# Designing an antibody Fv against a cytochrome b5 heme-binding domain

The target is a cytochrome b5 heme-binding domain-containing protein from Actinomycetes: MGYTMDQVKANNTSASCWTVIDNNVYNLTNWISSHPGGAGAIRSLCGVDGTSSFKAQHANQSNPASRLSSYLLGPLSR

The starting Fv, numbered sequentially along each chain, is: VH: QVQLVQSGAEVKKPGSSVKVSCKASGGSSFSSDTTISWVRQAPGQGLEWMGGILVGDGETNYAQKFQGRVTITADESTSTAYMELSSLRSEDTAVYYCARTSRSSAMDVWGQGTTVTVSS VL: DIQMTQSPSSVSTSVGDRVTITCRASQDIDDFLAWYQQKPGKAPKLLIYDASKLQSGVPSRFSGSGSGTDFTLTISTLQPEDFATYYCQQSHKTPFTFGGGTKVDIK

The two are predicted to dock like this:
């Protein structure tokens, strides 16, 4: 069962924040408040495909996947 | 009842360094999701955020004003964070606070403060 | 850096009065704003988070409002223990800057 981009776009606020990273949908709502670089960094990903922005922020890191994986909703449906 | 207990007051000479500790106690410990910030307050002045650390992966952010002089570290196993400020000057005389950032991104638990006095 | 302009810098007031403190951000910070109370010689205490949400254990006479750039802390009926200095702080983007403070003094 997958999630649609329309569902992601509908969750585009700090109160309900979804994004797409590498064709997976994530609910980042609870990360906004704990992000050490500030809530705005996560807020900018809400409701959009955040793959390029996320990778740019983490280009030289092996993978923050353990943090991100705790927010996984499921695959993006085509 | 979470508490943050800081190390005691320090008197330092200009040009030296100070390292302040901040230990969680009172039934709670640091987890990988814990964020600790450092905030200072010069006598008669307002609050100034210096920087913070996400304990689990060690990610730090520093205010540009302190970049190069401040180092924030944390040890999850001892539930202790540290802030070291180098090349001290008289204007670094202040009370230094540590604070835990809650999931609401606000600082909901504060240490008691550590007075650092820099005088020749 | 995001500047937080807090007003007034001080207010002289009486027990029972309604007190309003404003905080203006130099850019949009959504609702990522907190209010703190600080008494002399003590660490700050969180009152309001996410602009309008009351921290556990804080009396309901404290309320916050606003989003974007303009924010307000209100004390509906000032009590003797409310004489203190109040600070706003944004958590939208580092450095997490504070307002300059508002000292609430007895008239």
């Amino acid at each position: 069962m997958g999630y649609t981009m329309d569902q992601v776009k509908a969750n585009n606020t700090s109160a309900s924040c979804w994004t797409v990273i590498d064709n997976n949908v994530y609910n980042l709502t609870n990360w906004i408040s704990s992000h050490p670089g500030g809530a705005g960094a996560i807020r900018s990903l809400c409701g959009v495909d955040g793959t390029s922005s996320f990778k740019a922020q983490h280009a030289n890191q092996s993978n923050p996947a353990s943090r991100l994986s705790s927010y996984l909703l499921g695959p993006l449906s085509r | 009842q979470v508490q943050l207990v800081q190390s005691g007051a320090e008197v330092k000479k200009p040009g030296s360094s100070v390292k302040v500790s901040c230990k969680a106690s009172g039934g709670s410990s640091f987890s990988s999701d814990t964020t600790i910030s450092w905030v200072r307050q010069a006598p008669g002045q307002g609050l100034e955020w210096m920087g913070g650390i996400l304990v689990g992966d060690g990610e730090t952010n520093y205010a540009q004003k302190f970049q190069g002089r401040v180092t924030i570290t944390a040890d999850e196993s001892t539930s202790t964070a540290y802030m070291e400020l180098s090349s001290l000057r008289s204007e670094d005389t202040a009370v230094y606070y540590c604070a835990r950032t809650s999931r609401s991104s606000a600082m909901d638990v504060w240490g008691q403060g550590t007075t650092v006095t820099v005088s020749s | 850096d995001i500047q937080m302009t807090q007003s007034p810098s001080s207010v002289s007031t009486s027990v029972g009065d309604r007190v309003t403190i404003t905080c203006r951000a130099s850019q949009d910070i959504d609702d990522f704003l907190a209010w703190y109370q600080q008494k002399p010689g003590k660490a700050p205490k969180l009152l309001i988070y996410d602009a309008s949400k009351l921290q556990s254990g804080v009396p309901s006479r404290f309320s916050g409002s606003g989003s974007g750039t303009d924010f307000t802390l209100t004390i509906s009926t000032l009590q003797p223990e409310d004489f203190a200095t109040y600070y706003c702080q944004q958590s939208h983007k580092t450095p997490f800057t504070f307002g300059g403070g508002t000292k609430v003094d007895i008239k």

All structures and changes in binding described here are predictions, not measurements.

## Heavy CDR-H1 and CDR-H2 with light CDR-L3

We begin with heavy Leu54Val in CDR-H2 and light Phe96Ile in CDR-L3. The starting Fv has no reliable pose, so neither old residue has assignable contacts. With both substitutions in place, predicted binding is weaker. The pose remains uncertain, leaving no structural explanation, and we keep the starting Fv as the working design.

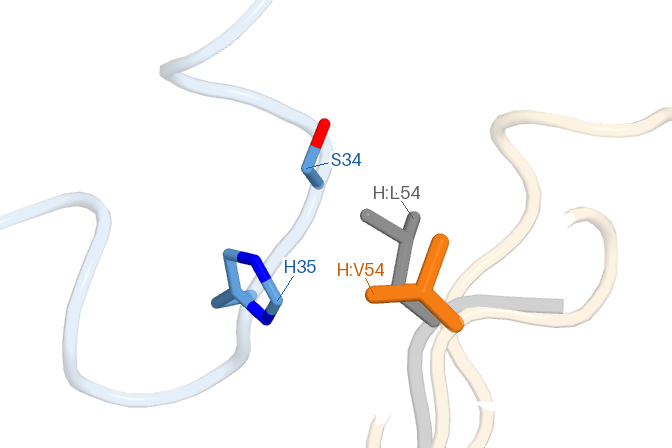
Heavy Leu54Val near target Ser34 and His35, with the old binder laid onto the new pose (old side chain gray, new one orange, target residues blue). Dashes in these pictures mark polar contacts in a single prediction; the text counts only contacts that most of the models share.

The next design combines heavy Leu54Tyr with light His92Trp in CDR-L3, again without known contacts for the old residues. The pair raises predicted affinity and becomes the working design. A pose now emerges: heavy Tyr54 rests against target Ser34, Pro36 and Arg67, while light Trp92 lies against target Gly40 and Arg43 and forms backbone-to-backbone hydrogen bonds with Ala39 and Gly40. Broad aromatic rings probably suit these surfaces, though we cannot divide the credit here.

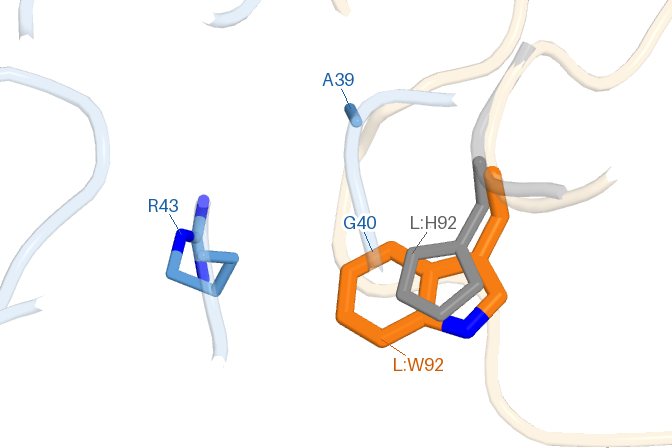
Light His92Trp with target Ala39, Gly40 and Arg43.

Heavy Thr35Gln in CDR-H1 comes with light Phe96Gln. The threonine hydrogen-bonds to the backbone of target Ser34, and the phenylalanine covers target Gly37 and Gly38. In the model, the substitutions appear to impair binding severely, and we discard them. No reliable pose survives. Glycines leave the backbone exposed for a flat ring to lie on, which flexible, polar glutamine may do poorly, but either change could be responsible.

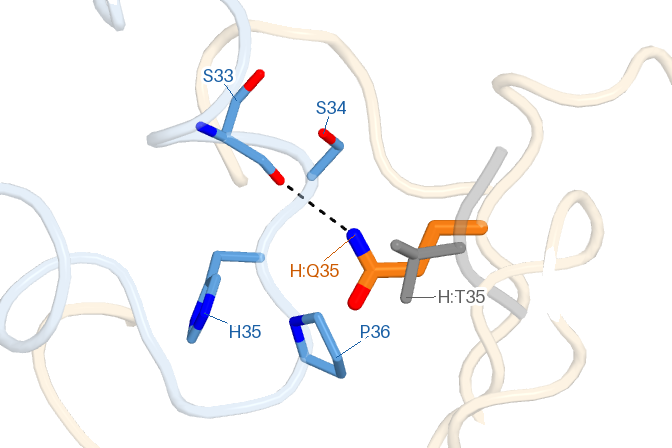
Heavy Thr35Gln with target Ser33, Ser34, His35 and Pro36.

Heavy Glu59Ser and light Trp92Gln replace a CDR-H2 glutamate touching target Pro36 and the tryptophan lying on target Gly40 and Arg43. Applied to the working design, they are predicted to be highly detrimental and are dropped. The pose becomes uncertain. Both side chains shrink, so lost packing is a reasonable suspect.

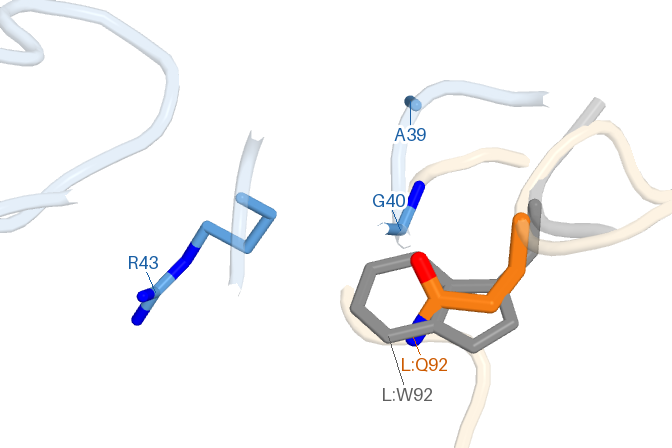
Light Trp92Gln with target Ala39, Gly40 and Arg43.

## Heavy CDR-H2 and CDR-H3 with light CDR-L1 and CDR-L3

Heavy Ser104Asn alters a CDR-H3 residue that only grazes target Ser33. Predicted affinity is about level, so the serine stays. Asparagine makes the same marginal contact, suggesting that little depends on which small polar residue sits here.

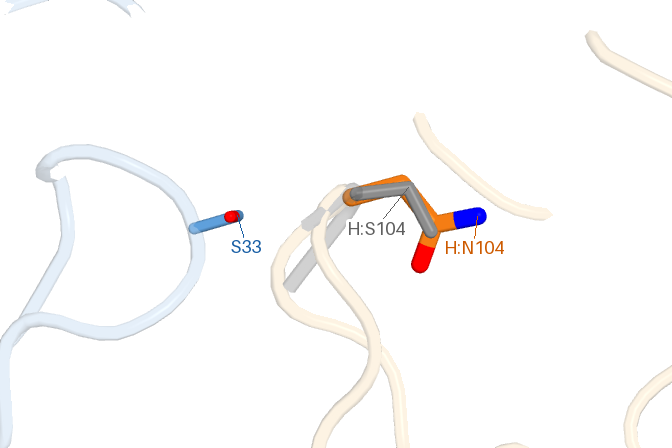
Heavy Ser104Asn with target Ser33.

Heavy Glu59Lys and light Asp30Ala change the glutamate beside target Pro36 and a CDR-L1 aspartate that forms a salt bridge with target Arg43. With these in place, the Fv is expected to bind less well, and we set them aside. There is no dependable pose. Alanine cannot form the salt bridge and lysine reverses a charge, so either may disfavor a surface bearing arginines.

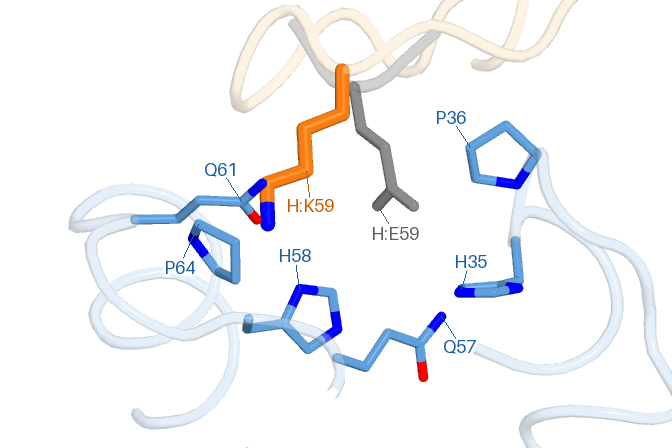
Heavy Glu59Lys laid onto the earlier design's pose, near target residues including Pro36, His58 and Gln61.

Light Lys93Arg exchanges a CDR-L3 residue that brushes target Gly37 and Gly38. Predicted affinity stays roughly unchanged, and we retain lysine. Arginine keeps the charge and the faint contacts. Light Trp92 gains packing on target Ala39 and light Thr94 a backbone hydrogen bond with target Gly37, without evident benefit.

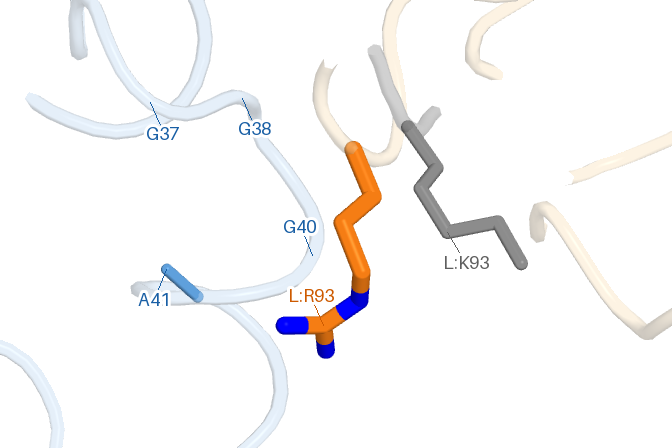
Light Lys93Arg with target Gly37, Gly38, Gly40 and Ala41.

Next come light Phe32Leu and light Ser91Gly. The CDR-L1 phenylalanine nestles among target Ser14, Ile32, Ala39 and Arg43, while the CDR-L3 serine shares a backbone hydrogen bond with Ala39. The pair appears to weaken modelled binding and is not kept. The pose is unreliable. Leucine may fill the site less well, or glycine may loosen the loop.

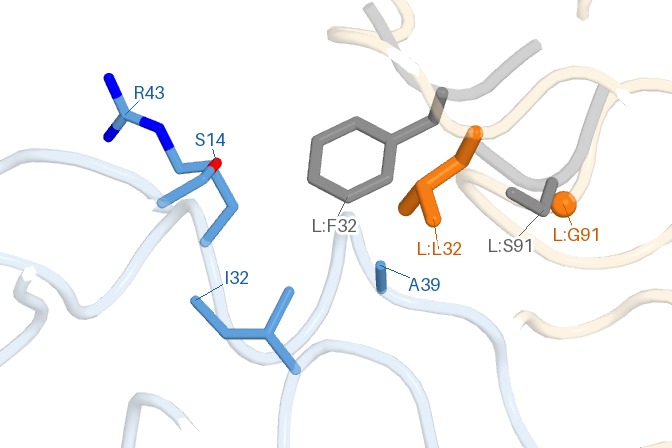
Light Phe32Leu and Ser91Gly with target Ser14, Ile32, Ala39 and Arg43.

Light Phe32Met changes that same ring, with its contacts to target Ser14, Ile32, Ala39 and Arg43, on its own. It is predicted to be detrimental, so phenylalanine remains. Again no trustworthy pose forms. Because methionine is also hydrophobic, the result suggests that this site needs a flat, rigid shape as well.

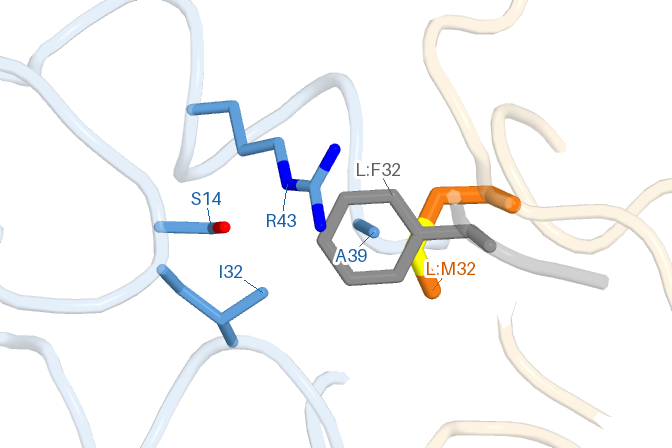
Light Phe32Met with target Ser14, Ile32, Ala39 and Arg43.

## The heavy-chain loops and the light-chain aromatics

Heavy Ser32Gly removes a CDR-H1 side chain with no consistent target contact. The variant has about the same predicted affinity and is not adopted. Glycine makes no lasting contact either, which probably explains the indifference.

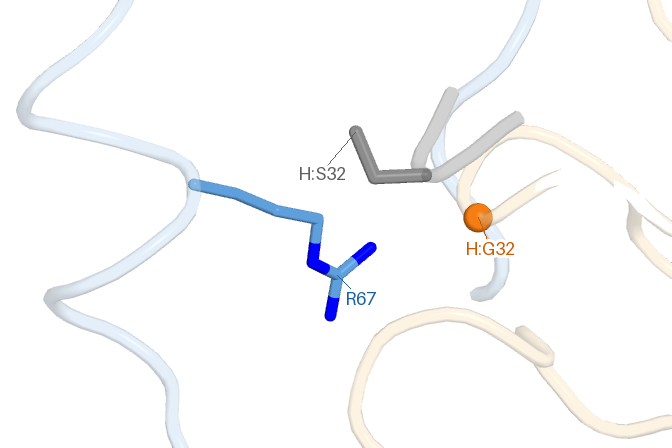
Heavy Ser32Gly with target Arg67.

Heavy Asn61Arg is paired with heavy Ser104Ile. The CDR-H2 asparagine touches target Pro36 and hydrogen-bonds to its backbone, while the serine skims target Ser33. With both in place, the Fv is expected to bind better, and we carry them forward. Heavy Arg61 gives up the hydrogen bond but spans target Pro36 and Gly37, whereas heavy Ile104 remains peripheral. Light Thr94 gains a backbone hydrogen bond with target Gly37, and heavy Arg103 loses one with target Ser33. Arginine's longer reach may help, although neither substitution is tested alone.

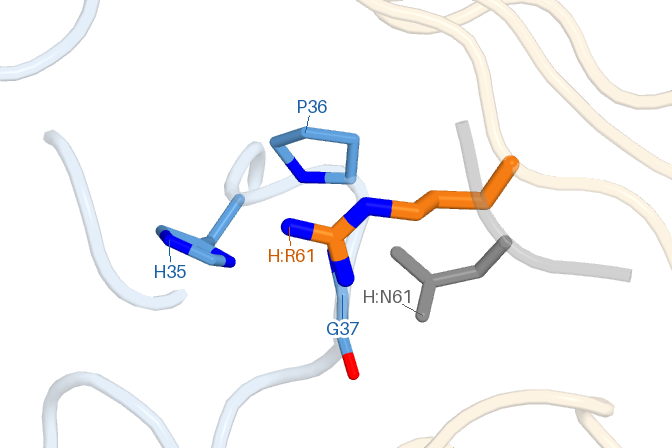
Heavy Asn61Arg with target His35, Pro36 and Gly37.

Heavy Asp57Glu in CDR-H2 accompanies light Phe32Tyr. The aspartate lies against target Arg67 and forms a salt bridge with it, and the phenylalanine now contacts target Ile32 and Ala39. These appear to have little effect on computed binding, so the working design stands. Glutamate keeps the bridge and also reaches target Asn63, while tyrosine keeps the ring's contacts. Preserving charge and aromatic shape seems to preserve the fit.

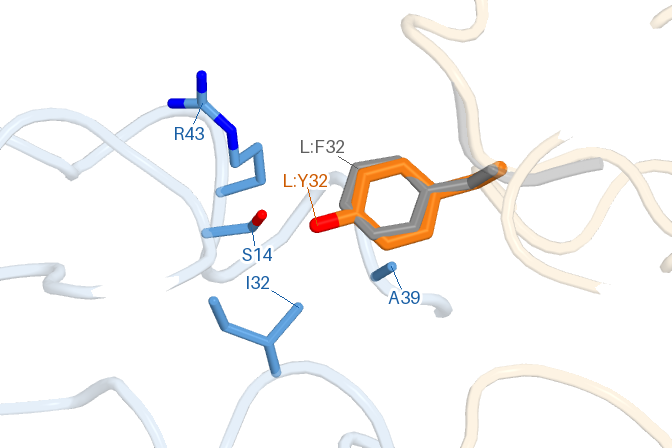
Light Phe32Tyr with target Ser14, Ile32, Ala39 and Arg43.

Heavy Thr35Ile replaces the threonine that hydrogen-bonds to the backbone of target Ser34. It is predicted to be beneficial and joins the working design. Isoleucine packs against Ser34 instead. Heavy Tyr54 gains a hydrogen bond to target Arg67 and heavy Asp57 meets target Asn63, while heavy Asp57 and Glu59 both lose salt bridges to Arg67. Isoleucine keeps threonine's branched shape, unlike the earlier glutamine, and its snug nonpolar contact may outweigh the lost polar ones.

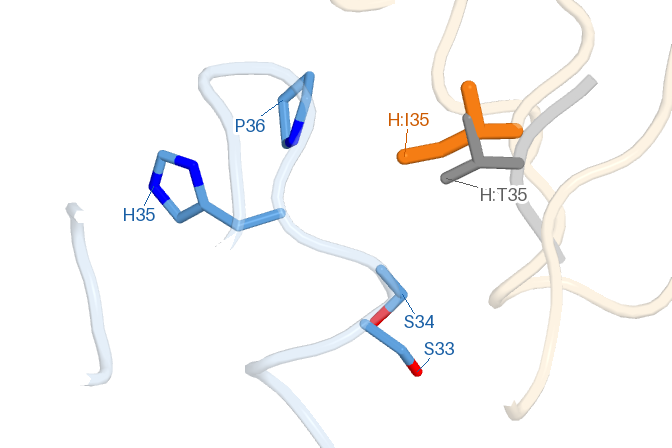
Heavy Thr35Ile with target Ser33, Ser34, His35 and Pro36.

Now consider heavy Tyr54Met with light Phe96Tyr. The tyrosine contacts target Pro36 and Arg67 and hydrogen-bonds to the latter, while the phenylalanine covers target Gly37 and Gly38. The prediction is an affinity loss, and we keep the original rings. Heavy Met54 holds only Pro36. Light Tyr96 packs on Gly38 and hydrogen-bonds to its backbone but leaves Gly37, and heavy Ile35 picks up target His35. Losing the hold on Arg67 is a plausible cause, though the light substitution may contribute.

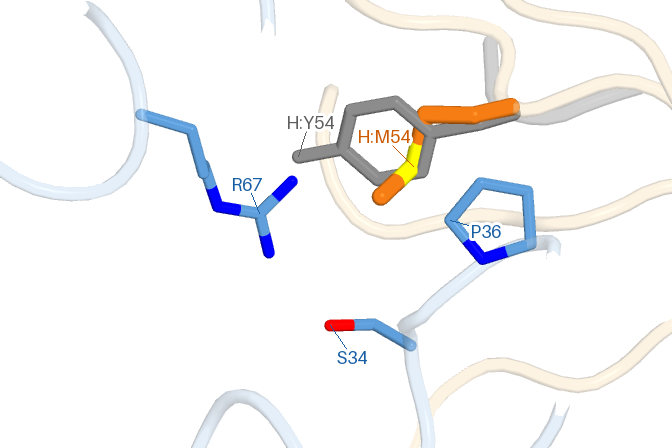
Heavy Tyr54Met with target Ser34, Pro36 and Arg67.

## Light CDR-L3 with heavy CDR-H2 and CDR-H3

Light Trp92His restores the starting residue in place of the tryptophan on target Gly40 and Arg43. With histidine back, predicted binding is far weaker, so tryptophan stays. The backbone hydrogen bonds to target Ala39 and Gly40 persist, as does packing on Gly40. However, the ring no longer reaches Arg43, and light Asp30 loses its salt bridge to that arginine. This single change shows that the tryptophan side chain matters, perhaps because it holds Arg43 in position for the aspartate.

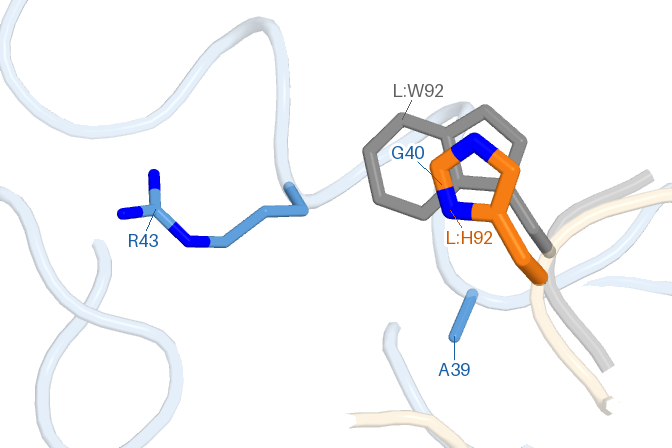
Light Trp92His with target Ala39, Gly40 and Arg43.

Heavy Ile104His and light Ser91Ile replace the isoleucine at the edge of target Ser33 and the serine whose backbone bonds to target Ala39. Together they sharply lower predicted affinity and are dropped. Heavy His104 stays peripheral, while light Ile91 loses the bond and only brushes target Gly38 and Ala39. Light Asp30 and Phe32 both release target Arg43, and heavy Ser102 loses a backbone hydrogen bond with target Ser33. New contacts from heavy Asp57 to target Asn63, and from heavy Glu59 to target His58 and Gln61, do not compensate. Bulk at light position 91 may displace the light chain, though histidine's share is unknown.

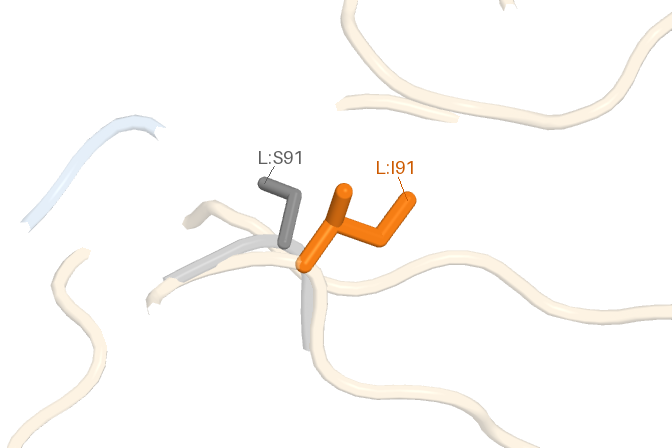
Light Ser91Ile, with no target residue close enough to be drawn.

Heavy Asp57Asn and heavy Arg103Gly alter the aspartate resting on target Asn63 and a CDR-H3 arginine that skims target Ser33. They appear to improve modelled binding and enter the working design. Both new residues keep those contacts, and heavy Ser102 loses its backbone hydrogen bond with Ser33, so the contacts do not explain the gain. Shedding two charges without target partners could lower the cost of displacing water.

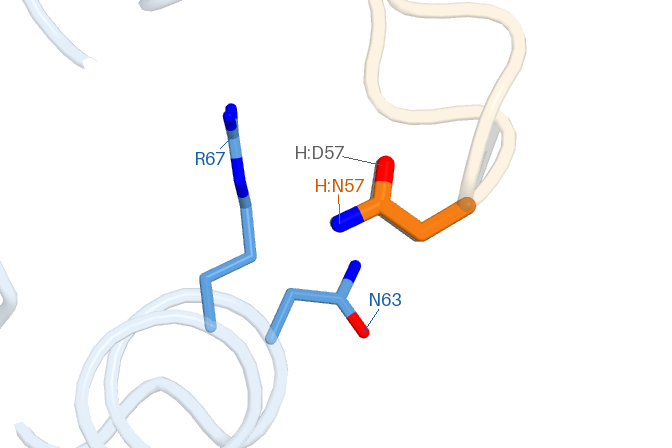
Heavy Asp57Asn with target Asn63 and Arg67.

Light Thr94Ser trims a CDR-L3 residue that touches target Gly37 and shares a backbone hydrogen bond with it. It is predicted to be roughly neutral, and threonine stays. Serine keeps both interactions, suggesting that the methyl group adds little, although heavy Asp33 loses a salt bridge to target Arg67.

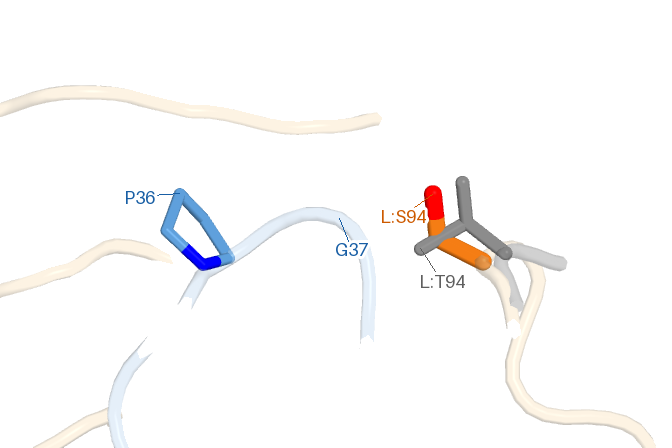
Light Thr94Ser with target Pro36 and Gly37.

## The whole interface

The best design carries heavy Thr35Ile, Leu54Tyr, Asp57Asn, Asn61Arg, Arg103Gly and Ser104Ile, plus light His92Trp. It is predicted to bind far better than the starting Fv, with moderate confidence in its interface.

Its sequence is: VH: QVQLVQSGAEVKKPGSSVKVSCKASGGSSFSSDTIISWVRQAPGQGLEWMGGIYVGNGETRYAQKFQGRVTITADESTSTAYMELSSLRSEDTAVYYCARTSGISAMDVWGQGTTVTVSS VL: DIQMTQSPSSVSTSVGDRVTITCRASQDIDDFLAWYQQKPGKAPKLLIYDASKLQSGVPSRFSGSGSGTDFTLTISTLQPEDFATYYCQQSWKTPFTFGGGTKVDIK

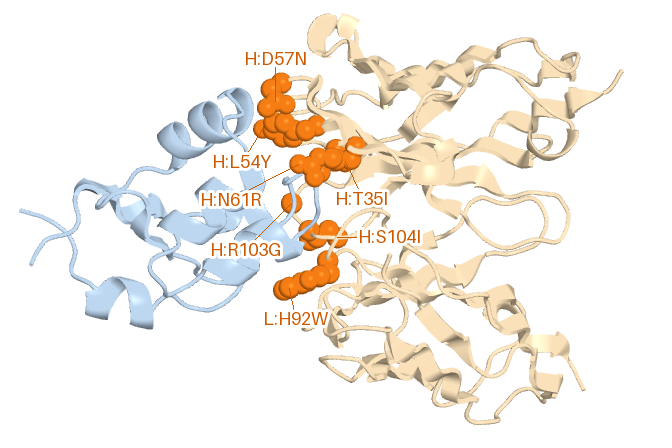
The final complex, with the target pale blue, the binder pale orange and side chains that differ from the start shown as orange spheres.

The predictions favor a binder that covers the target's Ser34 to Gly40 stretch and engages both Arg43 and Arg67. Around target Arg43, they favor tryptophan at light 92, an aromatic ring at light 32 and aspartate at light 30. The backbones of light 91, 92 and 94 bond to target Gly37, Ala39 and Gly40, with small side chains suiting 91 and 94, while light Phe96 covers target Gly37 and Gly38.

On the heavy chain, they favor a branched nonpolar residue at 35 against target Ser34, and tyrosine at 54 between target Pro36 and Arg67. Heavy Glu59 and Arg61 add packing on Pro36, heavy Asp33 pairs with Arg67, and heavy Asn57 meets target Asn63 without needing a charge. Heavy 32 and light 93 tolerate the modest changes tried.

The clearest things to avoid are shrinking light Trp92 and replacing light Phe32 with a flexible, nonaromatic side chain. Paired substitutions also caution, less decisively, against bulk at light 91, removing the rings at heavy 54 or light 96, and giving up the acids at light 30 or heavy 59.